The target is Carrier domain-containing protein.

Target sequence: MTPASTFEERRTVPDLETLRAADIDERIRRIVEFVCKEMRITLEIPPEEDVDPTQPLHTLGVGSITALRLKRRFELDLLVEMDLVRILRAESVSELSARLALCVEDAPMTASSGTAGTVRDECAE

Starting minibinder sequence: SPGEESPEELEDMLEIFNEIMEDLAKYRDEPDYRELAEEAISDLASRFPNYTPLIYALYRAYIASQ

Structure prediction before any mutation:
């Protein structure tokens, strides 16, 4: 029996209305916080260790599995499609978050029918 | 041509393919390994649509070599 599984850093869902109403600098800051939190959870980074948002994601231990999990969080929580390759190649959490901030503005507000609903990946250019 | 196949794009695709396979190899014993691998390969093929047949051929060759 291990009591260590009793408590983990909780996942929080960003409020999309608040994100879309914020100016771009504030939106980016909130998304950086969201991405760093998801990385801590997924990579099991201790709470006393900071995630440096300026490091390339691969130096933080993000491989294809972690990138797939991030991709799913972006789809579920931000309603943004972002290619696995884009996440793997991200220069930093800050760069990725700036791109996500632009994608959130373009994302549809309603649940899609499950096809590639976003015709263009403008935020991935 | 719309699907211009540059040597740089092919090299980029191959590099990412190898990164995916190397990372997935760490999870070979996981019960969902095949599902994760297929999801990653499907995403790669979507990113490089001109190379989709090659990507799946490489993937099947990798699986057969296990």

All structures here are modeled, and every effect on binding is a prediction drawn from them, not a measurement.

The first mutant changes binder Tyr27 to His and Ser46 to Lys, and is a better predicted binder than the starting design. In helix 1, histidine rests against target Ile65 as tyrosine did, while position 46 in helix 2 has no lasting contact in either form. These contacts do not explain the gain. Both substitutions enter the parent sequence, the best design so far and the basis of the next mutant.

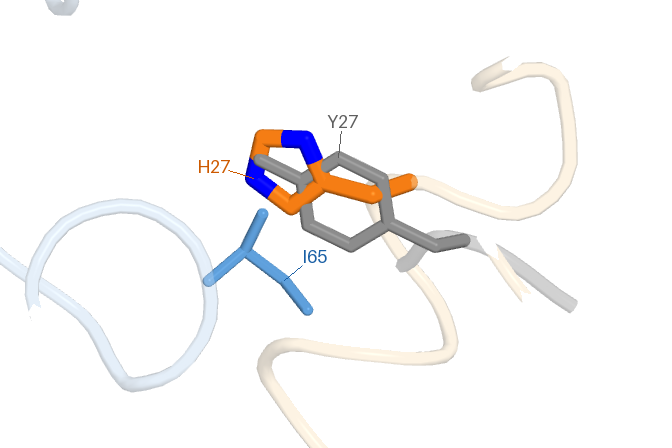
Binder Tyr27 to His beside target Ile65, with the old side chain gray, the new one orange and the target's residues blue. Only one of the repeated predictions is pictured each time, with dashes for its possible hydrogen bonds; the text goes by what most predictions agree on, which may be fewer bonds.

Glu5 to Pro, Glu19 to Phe and Asp32 to Glu together give a poorer predicted binder. Position 19 trades a salt bridge with target Arg89 for nonpolar contact with target Leu88. Position 32 keeps its bridge to target Arg69, and position 5 stays out of the interface. The lost charge pair may be the cost, although it is not tested alone.

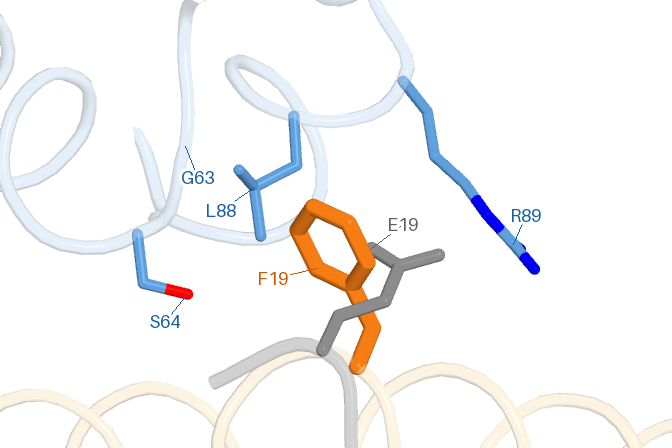
Binder Glu19 to Phe, with target Ser64, Leu88 and Arg89.

With Glu30 to Asp alone, the mutant is a poorer predicted binder than the parent sequence. This loop glutamate pairs with target Arg69, whereas the aspartate version cannot be placed reliably on the target. Aspartate has the same charge but one methylene less, so reach may matter in this particular background.

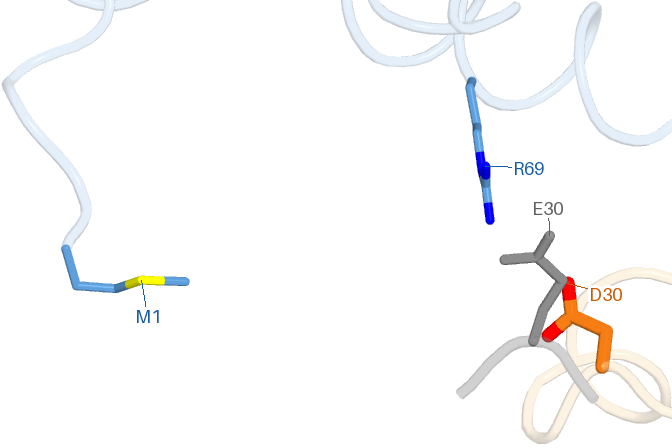
Binder Glu30 to Asp, with target Met1 and Arg69.

Combining Glu19 to Asp, Ile20 to Leu and Leu24 to Arg produces a poorer predicted binder. The original helix 1 residues meet target Arg89, Ser64 and Ile65, respectively, and the mutant has no well-defined binding mode. A charged arginine would plausibly suit the hydrocarbon of Ile65 less than leucine does, but the other substitutions may contribute.

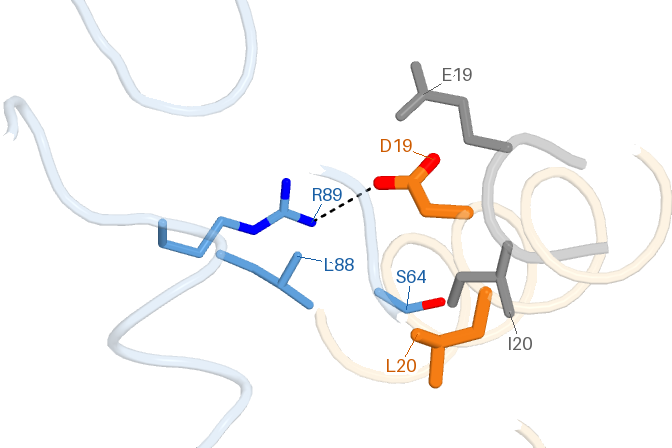
Binder Ile20 to Leu and Glu19 to Asp, with target Ser64, Leu88 and Arg89.

The mutant carrying Asp32 to Tyr, Leu36 to Ile and Asp43 to Phe is a much poorer predicted binder. In the parent sequence, Asp32 pairs with target Arg69, Leu36 lies against target Ile65 and Leu68, and Asp43 engages target Lys71 and the backbone of target Leu84. No dependable complex emerges for the mutant. Two aromatic rings in place of acids remove charge pairs and may also crowd the interface.

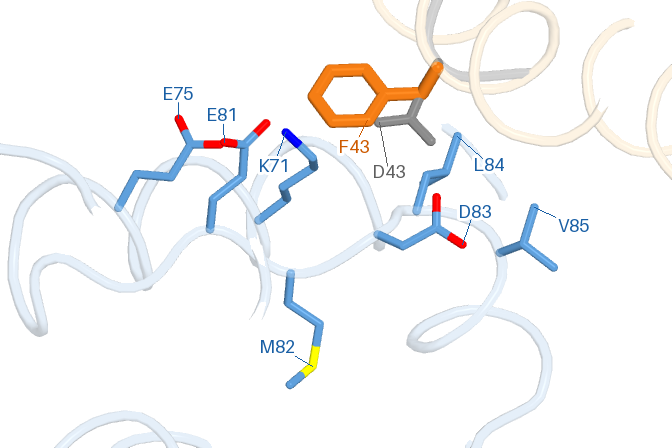
Binder Asp43 to Phe, overlaid on the parent's pose near target Lys71, Asp83, Leu84 and Val85.

Changing Glu19 to Leu and His27 to Phe also makes a far poorer predicted binder. Leucine cannot keep the salt bridge to target Arg89, and phenylalanine puts a ring with no polar group where histidine touched target Ile65. The mutant's placement is uncertain, so the contacts cannot say which matters more.

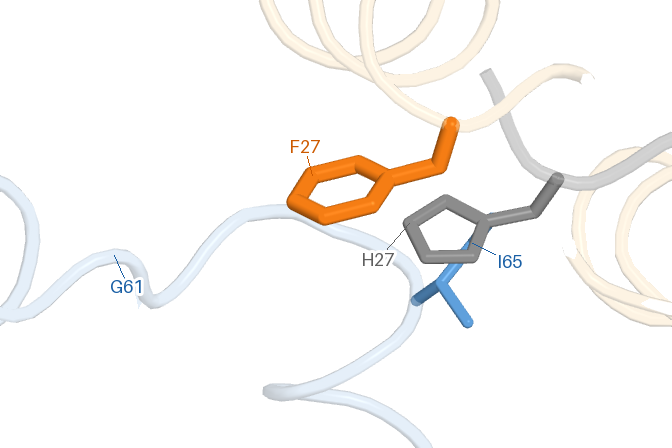
Binder His27 to Phe, with target Gly61 and Ile65.

Ile16 to Glu, Asp23 to Leu and His27 to Leu yield a much poorer predicted binder, with no settled position on the target. In the parent sequence, Ile16 covers target Val85 and Arg89, Asp23 hydrogen-bonds to the backbone of target Ser64 and Ile65, and His27 leans on that same isoleucine. The mutant puts charge at a packing site and hydrocarbon at a hydrogen-bonding site, and either mismatch could be costly.

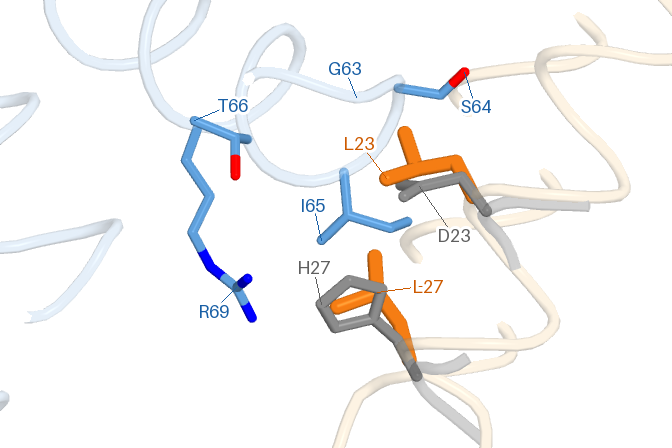
Binder Asp23 to Leu and His27 to Leu, overlaid on the parent's pose near target Gly63, Ser64 and Ile65.

Pairing Ile41 to Ala with Asp43 to Ser gives a better predicted binder. Asp43 formed a salt bridge with target Lys71 but also sat near the like charge of target Asp83. Serine gives up that bridge and a backbone hydrogen bond while still touching target Leu84, and binder Ile20 gains packing against target Leu84 and Leu88 and a backbone hydrogen bond with target Ser64. Relief of repulsion may let the helices seat better, though position 41, which makes no steady contact, could act through the binder's fold. Both substitutions are carried forward.

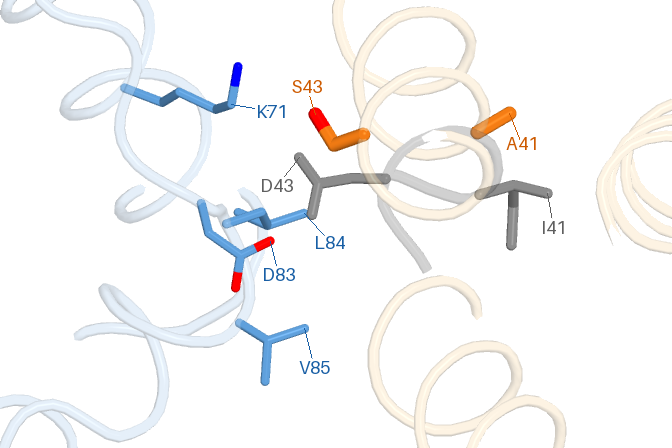
Binder Asp43 to Ser and Ile41 to Ala, with target Lys71, Asp83, Leu84 and Val85.

Against this new parent sequence, the mutant with Glu30 to Asn and Arg47 to Val is a far poorer predicted binder. Glu30 had paired with target Arg69, while Arg47 had paired with target Asp83 and lain along target Val85. Neither replacement is charged, and losing salt bridges at two separate sites may be why no reliable complex is modeled.

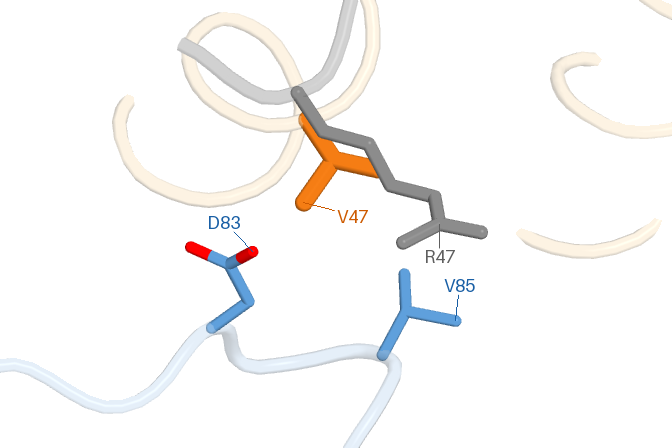
Binder Arg47 to Val, with target Asp83 and Val85.

Introducing Leu36 to Phe and Ala40 to Phe results in a much poorer predicted binder. Alanine at position 40 touched only target Leu68, and the ring also reaches target Ser64, Ile65 and Leu84. However, position 36 loses target Arg69, binder Ile20 loses its hydrogen bond to Ser64 and its contact with Leu84, and binder Leu24 leaves Ile65. The added bulk on helix 2 appears to displace helix 1 from surface it already occupied.

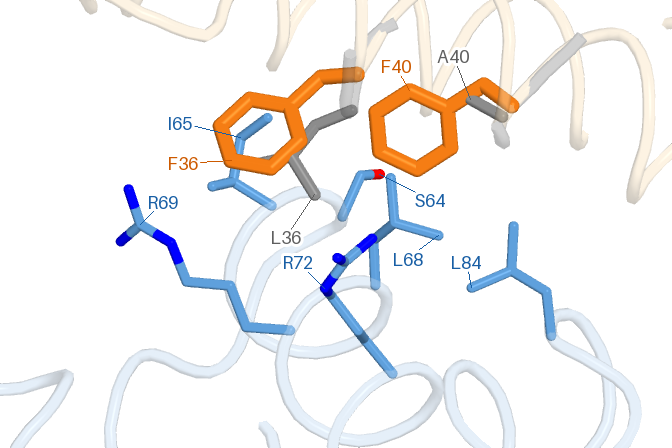
Binder Leu36 to Phe and Ala40 to Phe, with target Ser64, Ile65, Leu68, Arg69 and Leu84.

The single substitution Ile16 to Trp makes a better predicted binder. Tryptophan keeps the contacts with target Val85 and Arg89 and extends to target Leu88, suggesting that its broad ring covers this helical patch more fully. Elsewhere, binder Leu24 gains target Ser64 and binder Glu30 gains target Ile65. Some contacts lapse, including the hydrogen bond from binder Asp23 to the Ile65 backbone, and binder Arg47 comes near the like charge of Arg89. Trp16 joins the parent sequence.

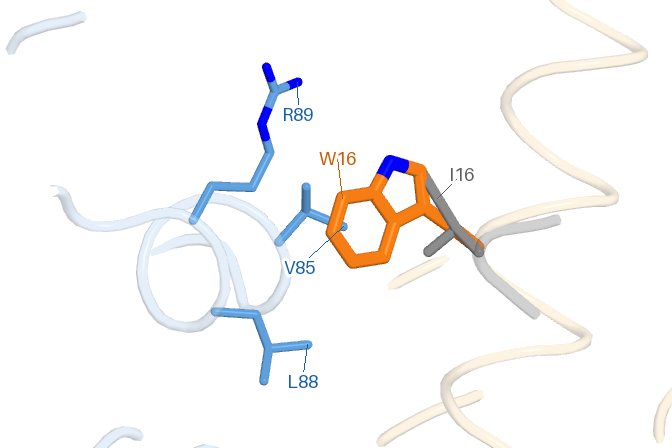
Binder Ile16 to Trp, with target Val85, Leu88 and Arg89.

Glu30 to Asp, repeated in this background, gives a predicted binder about equal to the parent sequence. Aspartate holds the salt bridge to target Arg69 but no longer touches target Ile65. The shorter acid was harmful earlier, so the intervening substitutions may have made the interface more tolerant. Glu30 is retained.

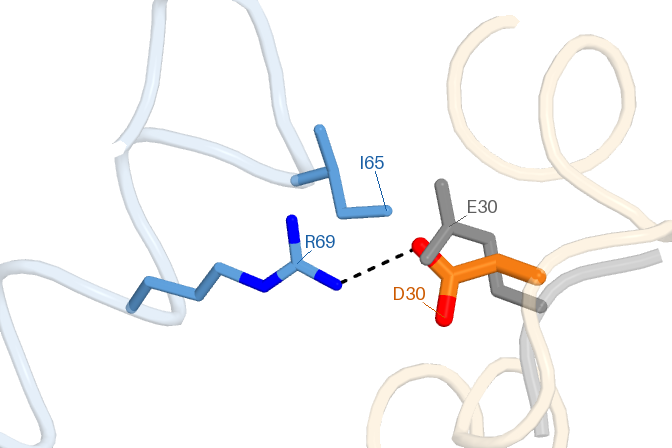
Binder Glu30 to Asp, with target Ile65 and Arg69.

The mutant with Glu35 to Asn and Glu39 to Gln is a poorer predicted binder. Both helix 2 glutamates formed salt bridges with target Arg72. The neutral amides find no stable partner, and the binder sits differently on the target. Negative charge here may help orient it.

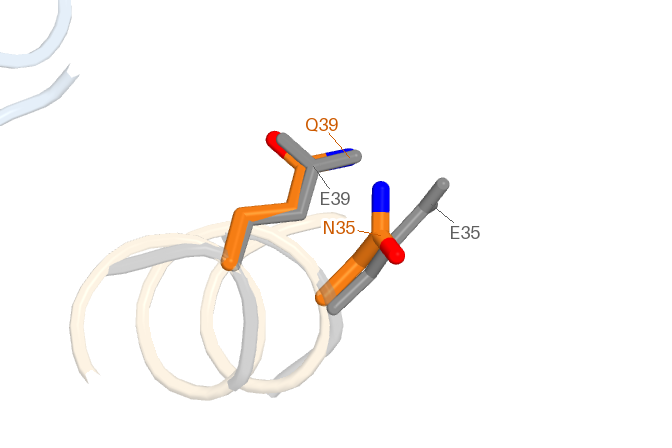
Binder Glu39 to Gln and Glu35 to Asn, with the old binder overlaid on the new pose and no target residue close enough to draw.

Asp23 to Asn leaves the design neither a clearly better nor a clearly poorer predicted binder. Asparagine preserves the packing and backbone hydrogen bond at target Ser64 and adds contact with target Gly63. The site therefore seems to need a small hydrogen-bonding group more than a charge. The parent sequence keeps Asp23.

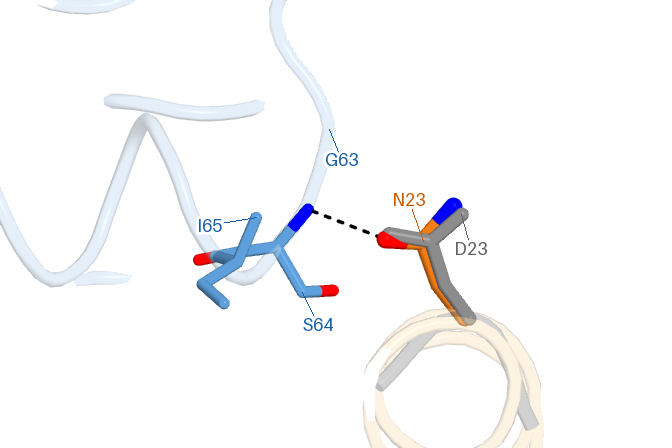
Binder Asp23 to Asn, with target Gly63, Ser64 and Ile65.

Together, Ser43 to Gln and Leu44 to Phe make a far poorer predicted binder. In the parent sequence, Ser43 now hydrogen-bonds to the backbone of target Leu84, and Leu44 only grazes target Val85. Both replacements are larger and may not fit this close approach, though the mutant's modeled arrangement is too uncertain to show it.

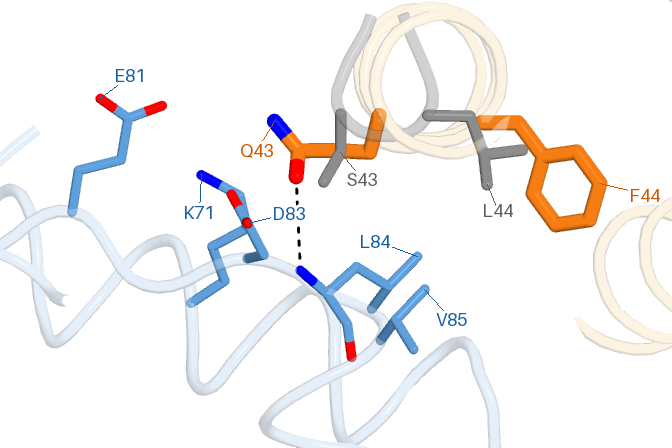
Binder Ser43 to Gln and Leu44 to Phe, with target Lys71, Asp83, Leu84 and Val85.

Glu19 to Lys, Glu35 to Asp and Glu39 to Asp combine into a better predicted binder. Position 19 just brushes target Ser64 before and after. Both salt bridges to target Arg72 disappear, leaving Asp35 without a steady partner and Asp39 in marginal contact with target Leu68. The contacts do not account for the gain, but they suggest that those bridges are dispensable. Unlike the earlier amides, the aspartates keep their negative charge, which might act at longer range. All three substitutions pass into the parent sequence.

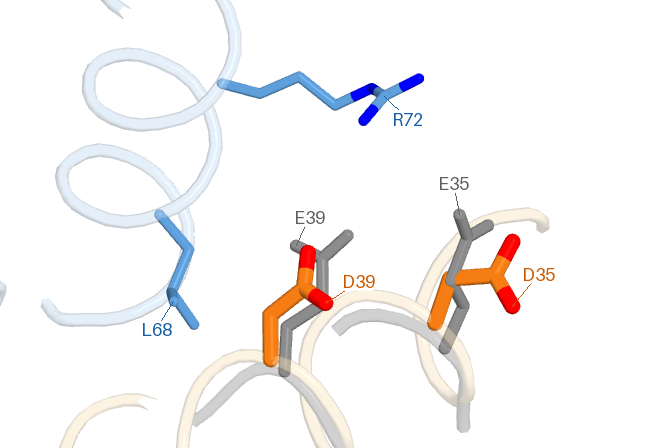
Binder Glu39 to Asp and Glu35 to Asp, with target Leu68 and Arg72.

With Leu36 to Val and Leu44 to Met, the design is a much poorer predicted binder. Leu36 had spanned target Ile65, Leu68 and Arg69, while Leu44 lay at the edge of target Val85. The mutant finds no convincing fit. Valine is shorter and less favorable in a helix, which could undermine the packing at position 36, but the methionine cannot be excluded as a cause.

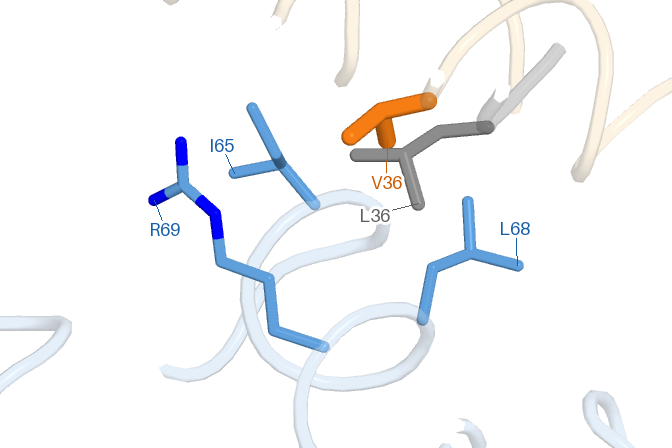
Binder Leu36 to Val, with target Ile65, Leu68 and Arg69.

Substituting Leu24 to Phe and Asp32 to Tyr gives a far poorer predicted binder. Leu24 had nestled among target Ser64, Ile65 and Leu68, and Asp32 had paired with target Arg69. The mutant's orientation is unresolved, and crowding by the ring, loss of the charge pair or both may be responsible.

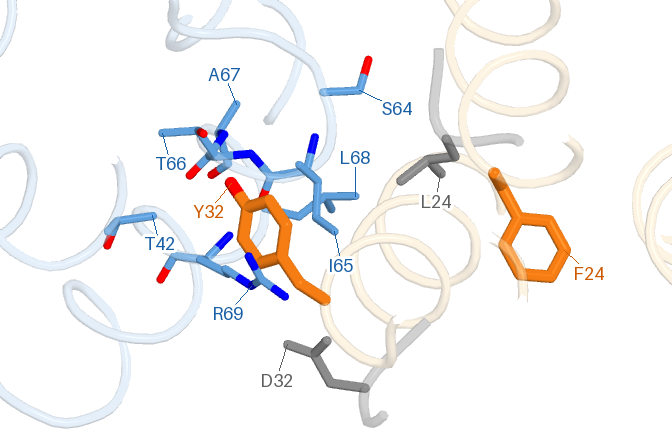
Binder Leu24 to Phe and Asp32 to Tyr, overlaid on the parent's pose near target Ser64, Ile65, Leu68 and Arg69.

The best design overall is the parent sequence carrying Trp16, Lys19, His27, Asp35, Asp39, Ala41, Ser43 and Lys46. It is a far better predicted binder than the starting design, and its interface is modeled with confidence.

Final sequence: SPGEESPEELEDMLEWFNKIMEDLAKHRDEPDYRDLAEDAASSLAKRFPNYTPLIYALYRAYIASQ

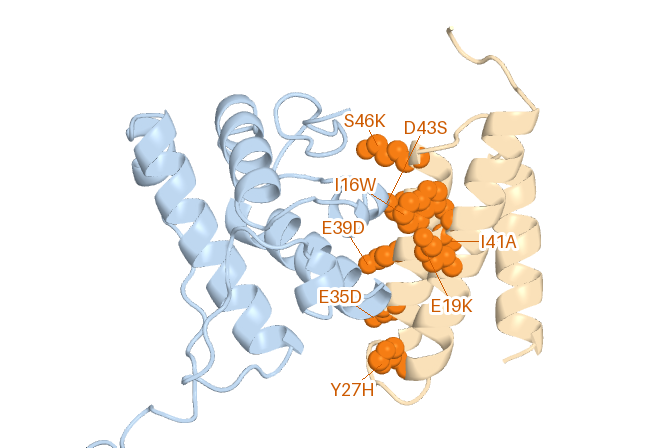
The whole final complex, with the target pale blue, the binder pale orange and the side chains that differ from the start shown as orange spheres.

The predictions favor a binder whose two contacting helices cover target Ile65, Leu68, Leu84, Val85 and Leu88 with closely fitted nonpolar side chains. A large aromatic suits binder position 16, where tryptophan is the only gain traced to a single substitution. Binder Ile20, Leu24, Leu36 and the small Ala40 supply the central packing, with His27 alongside. Mutants with phenylalanine at 24, 36 or 40, or a beta-branched residue at 36, all fare much worse, although each carries more than one substitution.

Around this core, the predictions favor small hydrogen-bonding residues facing the target backbone: Asp or Asn at binder position 23 for target Ser64, and Ser at 43 for target Leu84. They also favor acids at binder positions 30 and 32 for target Arg69, and the best design sets Lys46 and Arg47 against target Glu81 and Asp83. At binder positions 35 and 39, negative charge seems useful even without direct salt bridges. The changes to avoid, as far as combined substitutions can show, are neutralizing the acids at 30, 32, 35 and 39 or the arginine at 47, putting charge at packing positions 16 and 24, and adding bulk around 40, 43 and 44.